Scientist: The target is a NUMOD4 domain-containing protein from Cytophagales, possibly just one domain of it: MAKKVSFMHLVDRVWDIQGFPNYFFGHDKQLYRFDSRGQVKINKRVVIGTTQGYVLKRKFYSLSQLRPLLRRSSSCEQPIIDHPADS

The starting binder is a nanobody, numbered sequentially along its chain: DVQLVESGGGLVQAGGSLRLSCAASGFTFSTYAMYWGRQAPGKGREWVSGITALTGTTAYASSVKGRFTISRDNAKNTLYLQMNNLKPEDTALYYCARVVIDRDNGSLIAYWGQGTQVTVSS

Modelled complex:
Amino acid sequence: MAKKVSFMHLVDRVWDIQGFPNYFFGHDKQLYRFDSRGQVKINKRVVIGTTQGYVLKRKFYSLSQLRPLLRRSSSCEQPIIDHPADS
Amino acid sequence: DVQLVESGGGLVQAGGSLRLSCAASGFTFSTYAMYWGRQAPGKGREWVSGITALTGTTAYASSVKGRFTISRDNAKNTLYLQMNNLKPEDTALYYCARVVIDRDNGSLIAYWGQGTQVTVSS
Repeated sequence: MAKKVSFMHLVDRVWDIQGFPNYFFGHDKQLYRFDSRGQVKINKRVVIGTTQGYVLKRKFYSLSQLRPLLRRSSSCEQPIIDHPADS
Repeated sequence: DVQLVESGGGLVQAGGSLRLSCAASGFTFSTYAMYWGRQAPGKGREWVSGITALTGTTAYASSVKGRFTISRDNAKNTLYLQMNNLKPEDTALYYCARVVIDRDNGSLIAYWGQGTQVTVSS
């Protein structure tokens, strides 16, 4: 019998991305985005061939393309991501 | 090998206090957000509290807010839960957890300790 766990994932917002105000990197080095309701969603990493990157606004950007756009976040907000944790 | 070892549980009267500890090893404790969860008899595991790695920002389930305080000591690789004004409803096996995100699919992956029993008598 599968058991559901109500779970909040807390992340420190560390890097913002110039030109992509709804996206940020957390202290865990993972990309996150805000959806239209203001909820934070995990933005998974993508690999195309040997190139790692992310899809932002439906377009792929490599890590090398994103790096010069990173700005230290001035926000003290604590994005909360509600996800069931599987046992 | 990731290890999380909880301690400090026991039998306590309603209104009493307990302080739980979670000793962490096998990973760089100071870089991970850490969490407490609990499982009452006949119920599923529920999230209780969390604390971030960098800013130390905390969050609590509504059922424990104002009574429980999560904290961490990165020098000792230890997570704490101070539980005050305990109620019989707080009776549960308490677990600490490290949660990470699988970068490939975005799923949360939780690593739980063995748990420490807290029993609150009326």

Where do they meet?

Colleague: All structures and binding effects here are model predictions, not experimental findings. Binder Tyr35, Trp47 and Val99 lie along the target strand containing Phe7, Met8 and His9. The binder's CDR2 loop gathers around target Leu10 and Asp12, while CDR3 reaches target Ile42, Arg45 and His83. Each variant makes substitutions in the best binder so far, the incumbent.

Scientist: What do Asp104Asn and Leu108Ile do in CDR3?

Colleague: Predicted binding is about the same, so the starting design stays. Ile108 keeps leucine's contacts with target His9 and His83 and adds Phe7 and Ile42. Asn104 still grazes target Lys44 but no longer Arg45. The extra packing brings no net benefit in this pairing.

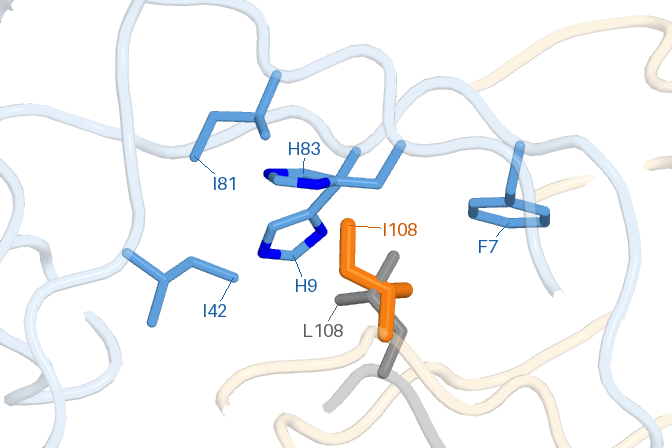
Leu108Ile, with the old side chain in gray, the new in orange, and target Phe7, His9, Ile42, Ile81 and His83 in blue. These views use one predicted model apiece and draw its polar contacts as dashes; some don't hold up in repeat predictions, and the text doesn't count them.

Scientist: And Arg103Pro with Gly106Ala, in the same loop?

Colleague: That variant is superior by the score and becomes the incumbent. Pro103 keeps the packing and backbone hydrogen bond with target Arg45 while removing a positive charge beside it. Ala106 rests against target Ile42 and Lys44, which glycine hardly reaches. Relieved repulsion and the added methyl group may both help.

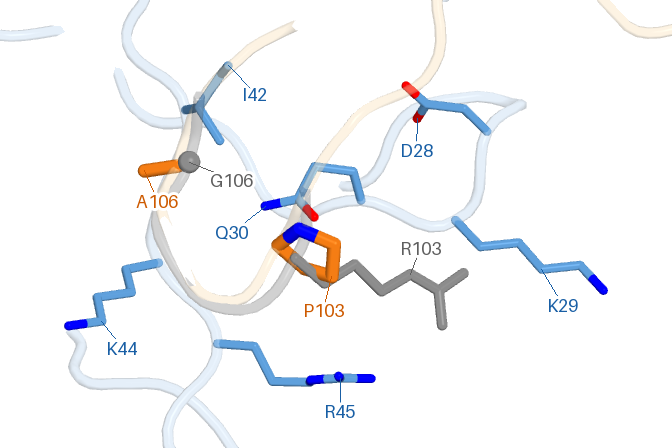
Arg103Pro and Gly106Ala beside target Gln30, Ile42, Lys44 and Arg45.

Scientist: What about Ser107Pro next door?

Colleague: Predicted binding is weaker, so serine stays. It only brushes target Ile42 and His83, and the proline variant cannot be placed reliably, so contacts offer little explanation. Proline may restrict the backbone unfavorably here.

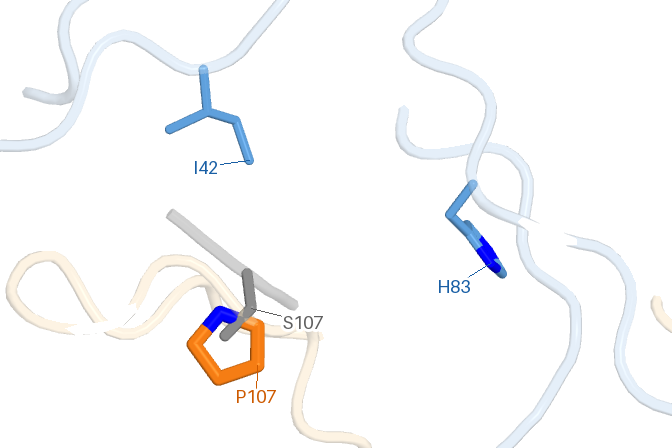
Ser107Pro near target Ile42 and His83.

Scientist: How do Tyr35Asp, Thr52Arg and Ile101Val fare, one in each CDR?

Colleague: Together they strengthen predicted binding, and all are carried forward. Arg52 gives up threonine's hydrogen bond to target Asp12 but reaches the backbone of target Val11, Gln78 and Pro79, a natural role for a long hydrogen-bond donor. Asp35 loses tyrosine's bonds to target His9 and Leu10. Val101 keeps target Gln30 and Ile42 and adds Tyr32. No single substitution can take the credit.

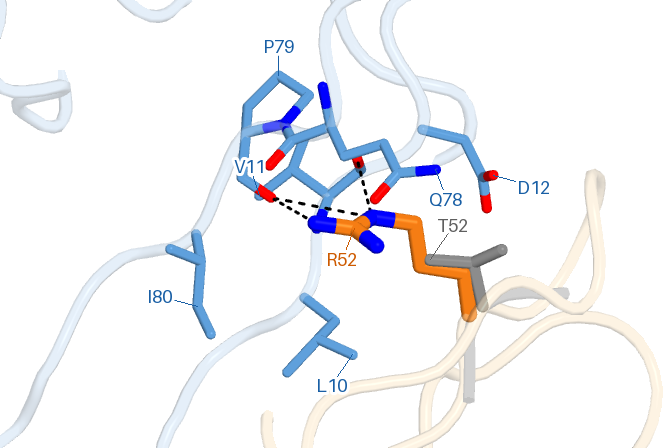
Thr52Arg among target Leu10, Val11, Asp12, Gln78 and Pro79.

Scientist: Then Asp35Val, Thr55Lys and Leu108Trp?

Colleague: The variant is far inferior by the score and is dropped. Val35 packs against target Phe7, while Lys55 in CDR2 loses threonine's side-chain bond to target Asp12 and meets Glu77. Trp108 trades target His9 and His83 for Phe7, Met8, Val11 and Tyr32. The binder shifts, losing contacts that include its Arg52 bond to target Pro79, so the new packing seems to disturb the old.

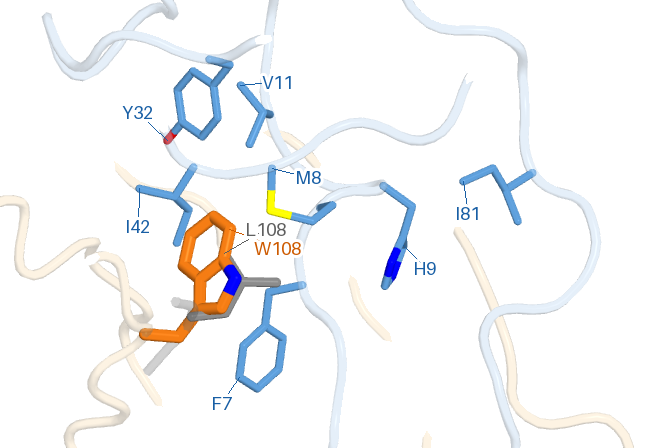
Leu108Trp with target Phe7, Met8, His9, Val11, Tyr32 and Ile42.

Scientist: What happens with Arg52Ser, Leu54Thr and Ser107Ile?

Colleague: Predicted binding is much weaker, and the incumbent stands. No dependable arrangement emerges. Serine is probably too short for Arg52's hydrogen bonds, and threonine may cover target Asp12 and His27 less well than binder Leu54, but the three effects cannot be separated.

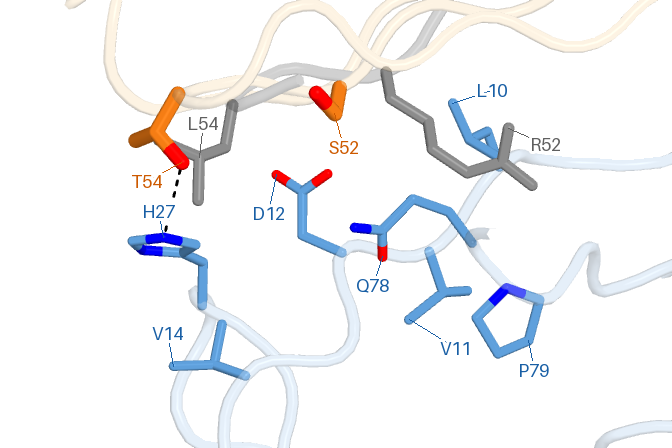
Arg52Ser and Leu54Thr near target Val11, Asp12, His27, Gln78 and Pro79.

Scientist: And Ala33Pro in CDR1?

Colleague: It is about level by the score, so alanine stays. Alanine skims target Leu10, whereas proline leans on target His27, with no evident advantage.

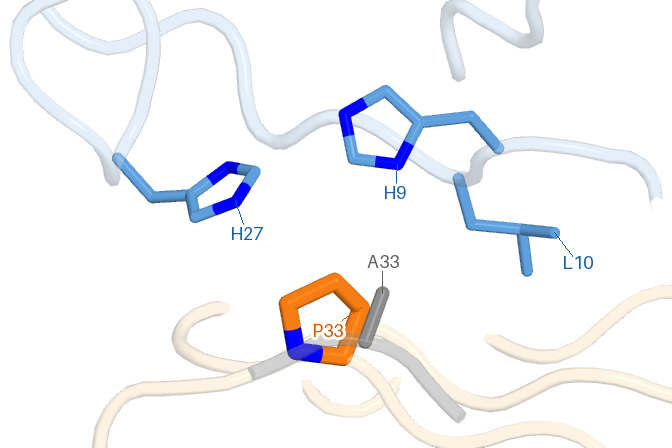
Ala33Pro beside target His9, Leu10 and His27.

Scientist: What does Val99Trp do in CDR3?

Colleague: It greatly weakens predicted binding and is discarded. Valine sits against target Phe7 and His9, while the tryptophan variant has no trustworthy placement. That space probably cannot hold so large a ring system.

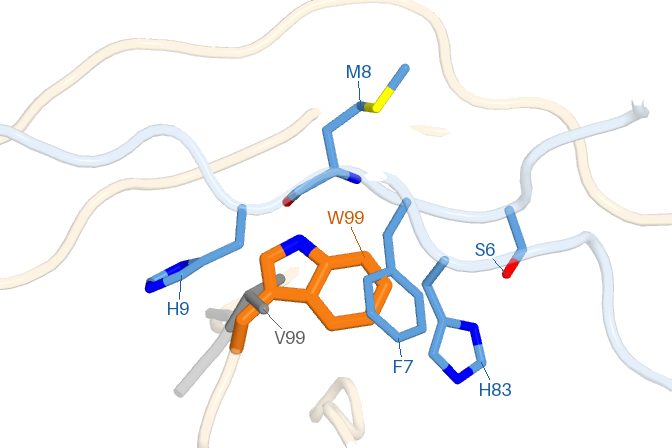
Val99Trp, overlaid on the incumbent's pose, with target Phe7, Met8 and His9.

Scientist: How about Ala33Met?

Colleague: By the score it is far inferior, and alanine again stays. Alanine's faint contact with target Leu10 explains little, and the variant's position is uncertain. Since compact proline is tolerated, methionine may simply be too long.

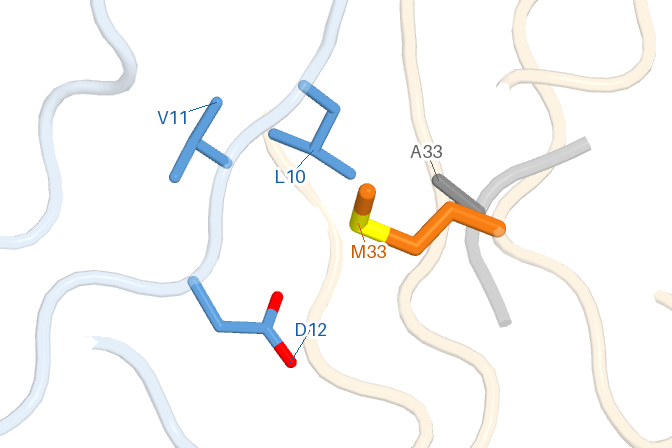
Ala33Met near target Leu10, Val11 and Asp12.

Scientist: And Asp35Val by itself?

Colleague: Predicted binding is far weaker, so aspartate is retained. It only grazes target Phe7, Met8 and Leu10, yet with valine there is no reliable complex. Both tyrosine and aspartate are accommodated here, suggesting that the position needs a polar group or dislikes branching near the backbone.

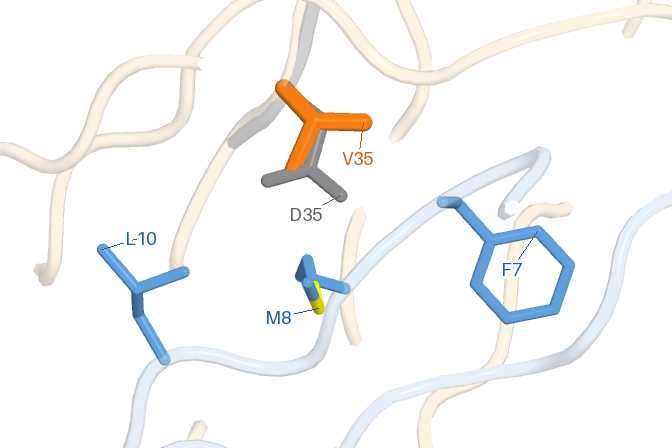
Asp35Val, overlaid on the incumbent's pose, with target Phe7, Met8 and Leu10.

Scientist: What of Gly50Ala and Leu54Pro in CDR2, with Ala106Thr?

Colleague: That combination is far inferior by the score, and none of it is kept. In the incumbent, Gly50 brushes target Leu10, Leu54's backbone bonds to target Asp12, and Ala106 meets target Ile42 and Lys44. The new contacts are uncertain. Proline lacks an amide hydrogen and could break the Asp12 bond, though crowding at the other positions is also possible.

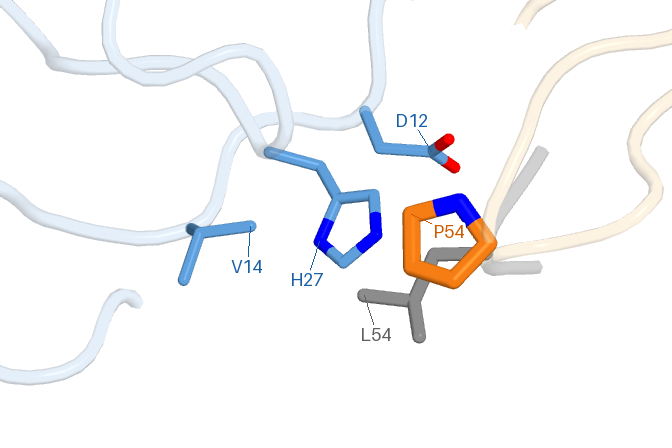
Leu54Pro, overlaid on the incumbent's pose, with target Asp12, Val14 and His27.

Scientist: How do Asp35Ile, Asp104Glu and Ala106Tyr compare?

Colleague: Their predicted binding is much weaker, leaving the incumbent in place. The variant has no dependable placement. Isoleucine may repeat valine's problem at 35, glutamate could disturb the salt bridge binder Asp104 now makes with target Arg45, and tyrosine might crowd target Ile42 and Lys44.

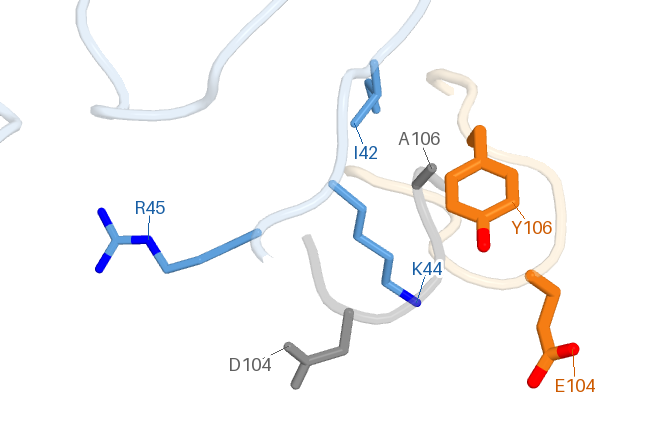
Ala106Tyr and Asp104Glu beside target Ile42, Lys44 and Arg45.

Scientist: And Ala33Tyr, Val99His and Pro103Asn?

Colleague: This variant is far inferior by the score and is set aside. Its contacts cannot be read with confidence. It replaces the proline lying against target Gln30 and Arg45, and enlarges binder positions 33 and 99, where room already appears limited.

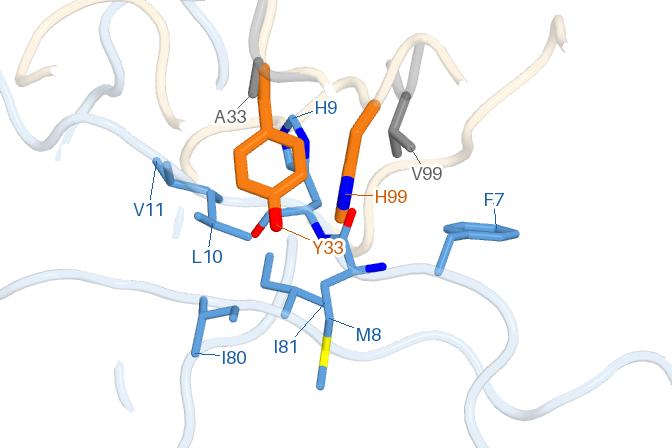
Val99His and Ala33Tyr, overlaid on the incumbent's pose, with target Phe7, His9 and Leu10.

Scientist: What does Thr58Gly do in CDR2?

Colleague: Predicted binding is stronger, making this the incumbent. Either residue only skims target Leu10, so the effect looks indirect. Binder Ala53 gains packing with target His27, and binder Leu108 with target Ile81, while binder Thr57 loses its packing with target Gln78. Glycine's flexibility may let the binder settle differently.

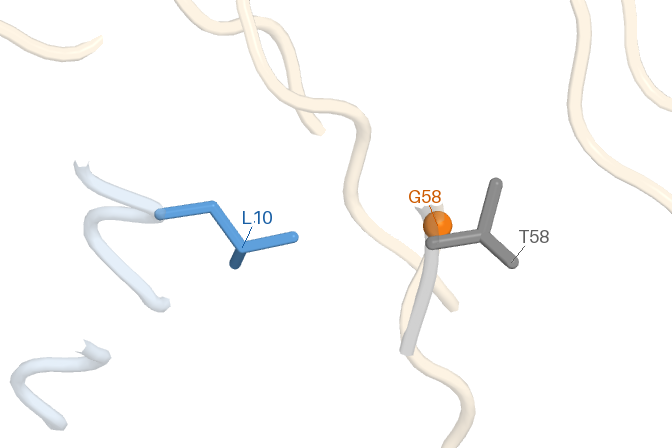
Thr58Gly near target Leu10.

Scientist: Then Thr31Leu in CDR1, with Val99Asn and Val101His?

Colleague: They leave predicted binding far weaker and are not adopted. No reliable complex emerges. Thr31 scarcely meets target His27, but Val99 covers target Phe7 and His9, and Val101 covers target Gln30, Tyr32 and Ile42. Polar replacements plausibly suit those largely nonpolar contacts poorly.

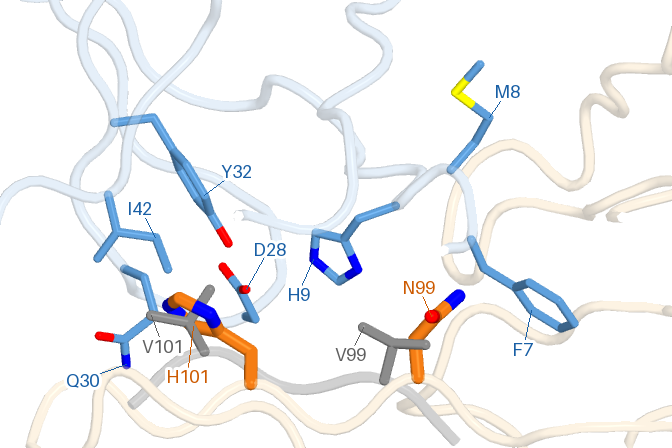
Val101His and Val99Asn among target Phe7, His9, Gln30, Tyr32 and Ile42.

Scientist: What about Thr31His, with Asn105Thr and Ser107Thr in CDR3?

Colleague: The variant is superior by the score and takes over as incumbent. The contacts do not explain why. Before and after, binder position 31 grazes target His27, position 107 grazes target Ile42, and position 105 has no consistent partner.

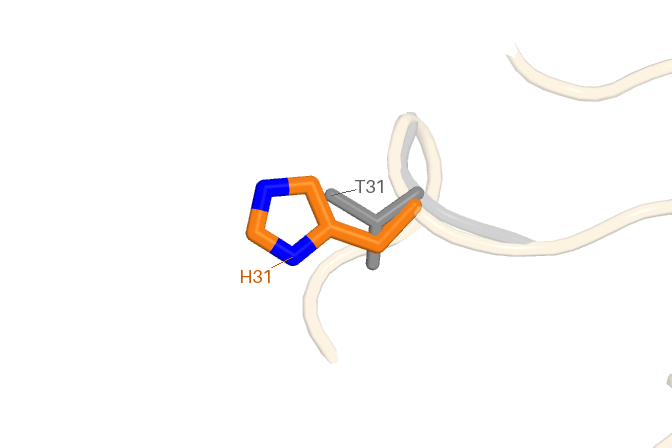
Thr31His, with no target residue close enough to be drawn.

Scientist: And Pro103Asn with Asp104Ile?

Colleague: Predicted binding is weaker, so neither is kept. Asn103 preserves proline's contacts and adds a hydrogen bond to target Gln30, but Ile104 forfeits the salt bridge with target Arg45 and merely brushes Lys44. Elsewhere, despite some new packing, binder Asp35 and Trp47 lose the incumbent's hydrogen bonds to the backbone of target Met8 and Val5, respectively. Losing the charge pair or proline's rigidity could be responsible.

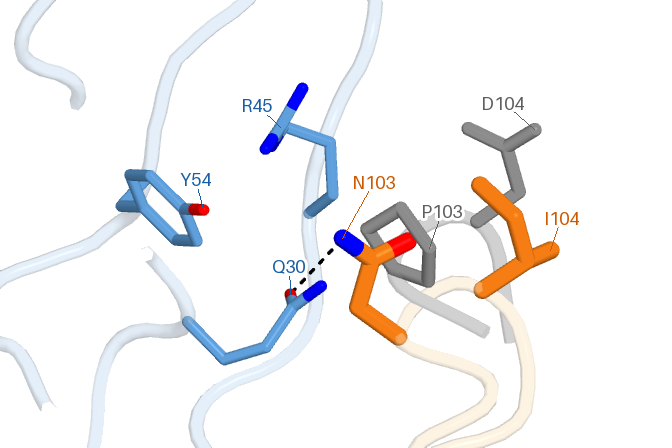
Pro103Asn and Asp104Ile near target Gln30, Arg45 and Tyr54.

Scientist: How does Val99Asn fare alone?

Colleague: It is far inferior by the score, and valine stays. Asparagine exchanges packing against target Phe7 and His9 for hydrogen bonds to target Ser6 and the Met8 backbone. Binder Asp35 and Trp47 again lose their bonds to the target backbone. New polar contacts apparently cannot replace valine's snug nonpolar fit.

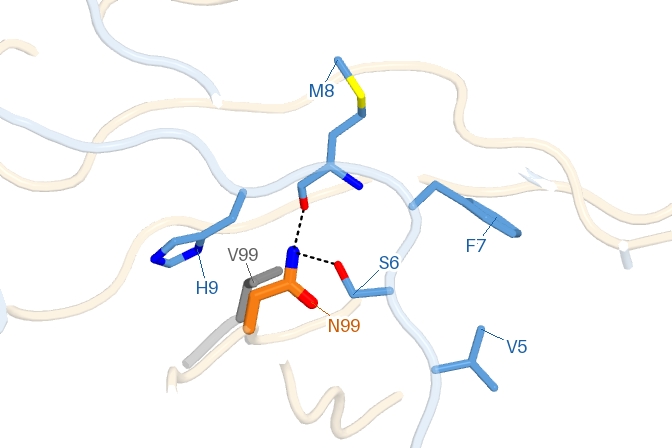
Val99Asn alongside target Ser6, Phe7, Met8 and His9.

Scientist: What happens with Leu54Gln, Gly58Leu and Pro103Thr?

Colleague: Predicted binding is much weaker, and the incumbent holds. The variant cannot be placed with confidence. It replaces the leucine against target Asp12 and His27, the proline against target Gln30 and Arg45, and a glycine that helps on its own, so any of the three could contribute.

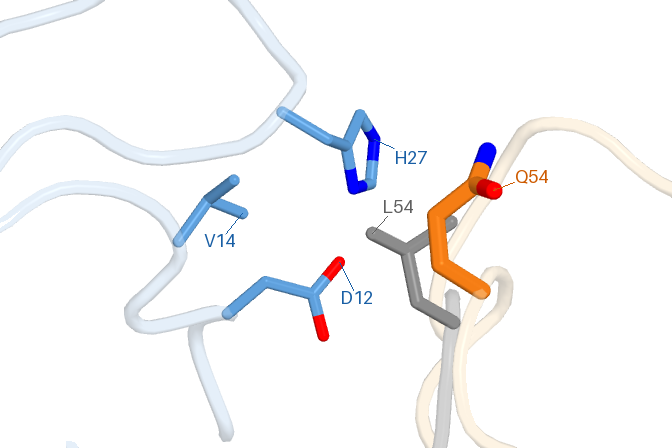
Leu54Gln beside target Asp12, Val14 and His27.

Scientist: Which design is best overall?

Colleague: The one carrying Thr31His, Tyr35Asp, Thr52Arg, Thr58Gly, Ile101Val, Arg103Pro, Asn105Thr, Gly106Ala and Ser107Thr. It is far superior to the start by the score, and its interface is confidently predicted. Its sequence is: DVQLVESGGGLVQAGGSLRLSCAASGFTFSHYAMDWGRQAPGKGREWVSGIRALTGTGAYASSVKGRFTISRDNAKNTLYLQMNNLKPEDTALYYCARVVVDPDTATLIAYWGQGTQVTVSS

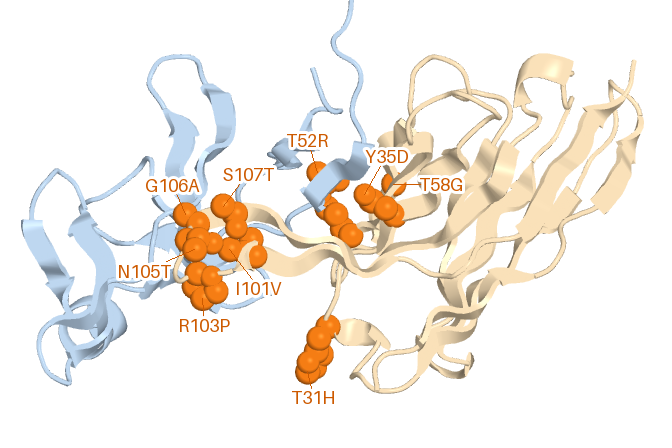
The whole final complex, with the target pale blue, the binder pale orange, and side chains that differ from the start as orange spheres.

Scientist: So what does this target want from a binder?

Colleague: The predictions favor well-fitted nonpolar cover for target Phe7 and His9. Binder Val99 is the clearest case, since either a bulky or a polar replacement alone is very costly. Binder Trp47, Leu108, Ala110 and Trp112 also surround target Phe7, while binder Asp35 hydrogen-bonds to the neighboring Met8 backbone.

In CDR2, they favor holding target Asp12 through the backbone of binder residues 53 to 55 and the Thr55 hydroxyl, with Leu54 against target His27, a long Arg52 reaching the target backbone, and glycine at 58. In CDR3, they favor compact Val101 and Ala106 against target Ile42, with uncharged Pro103 and acidic Asp104 beside target Arg45. Apart from Gly58, these loop preferences rest on contacts and combined substitutions, so they are less certain.

The predictions argue against long or bulky residues at binder position 33, branched nonpolar ones at 35, proline at 107, and probably positive charge beside target Arg45. They also give no reason to add contacts at the expense of the existing packing and backbone hydrogen bonds around target Phe7 and Met8.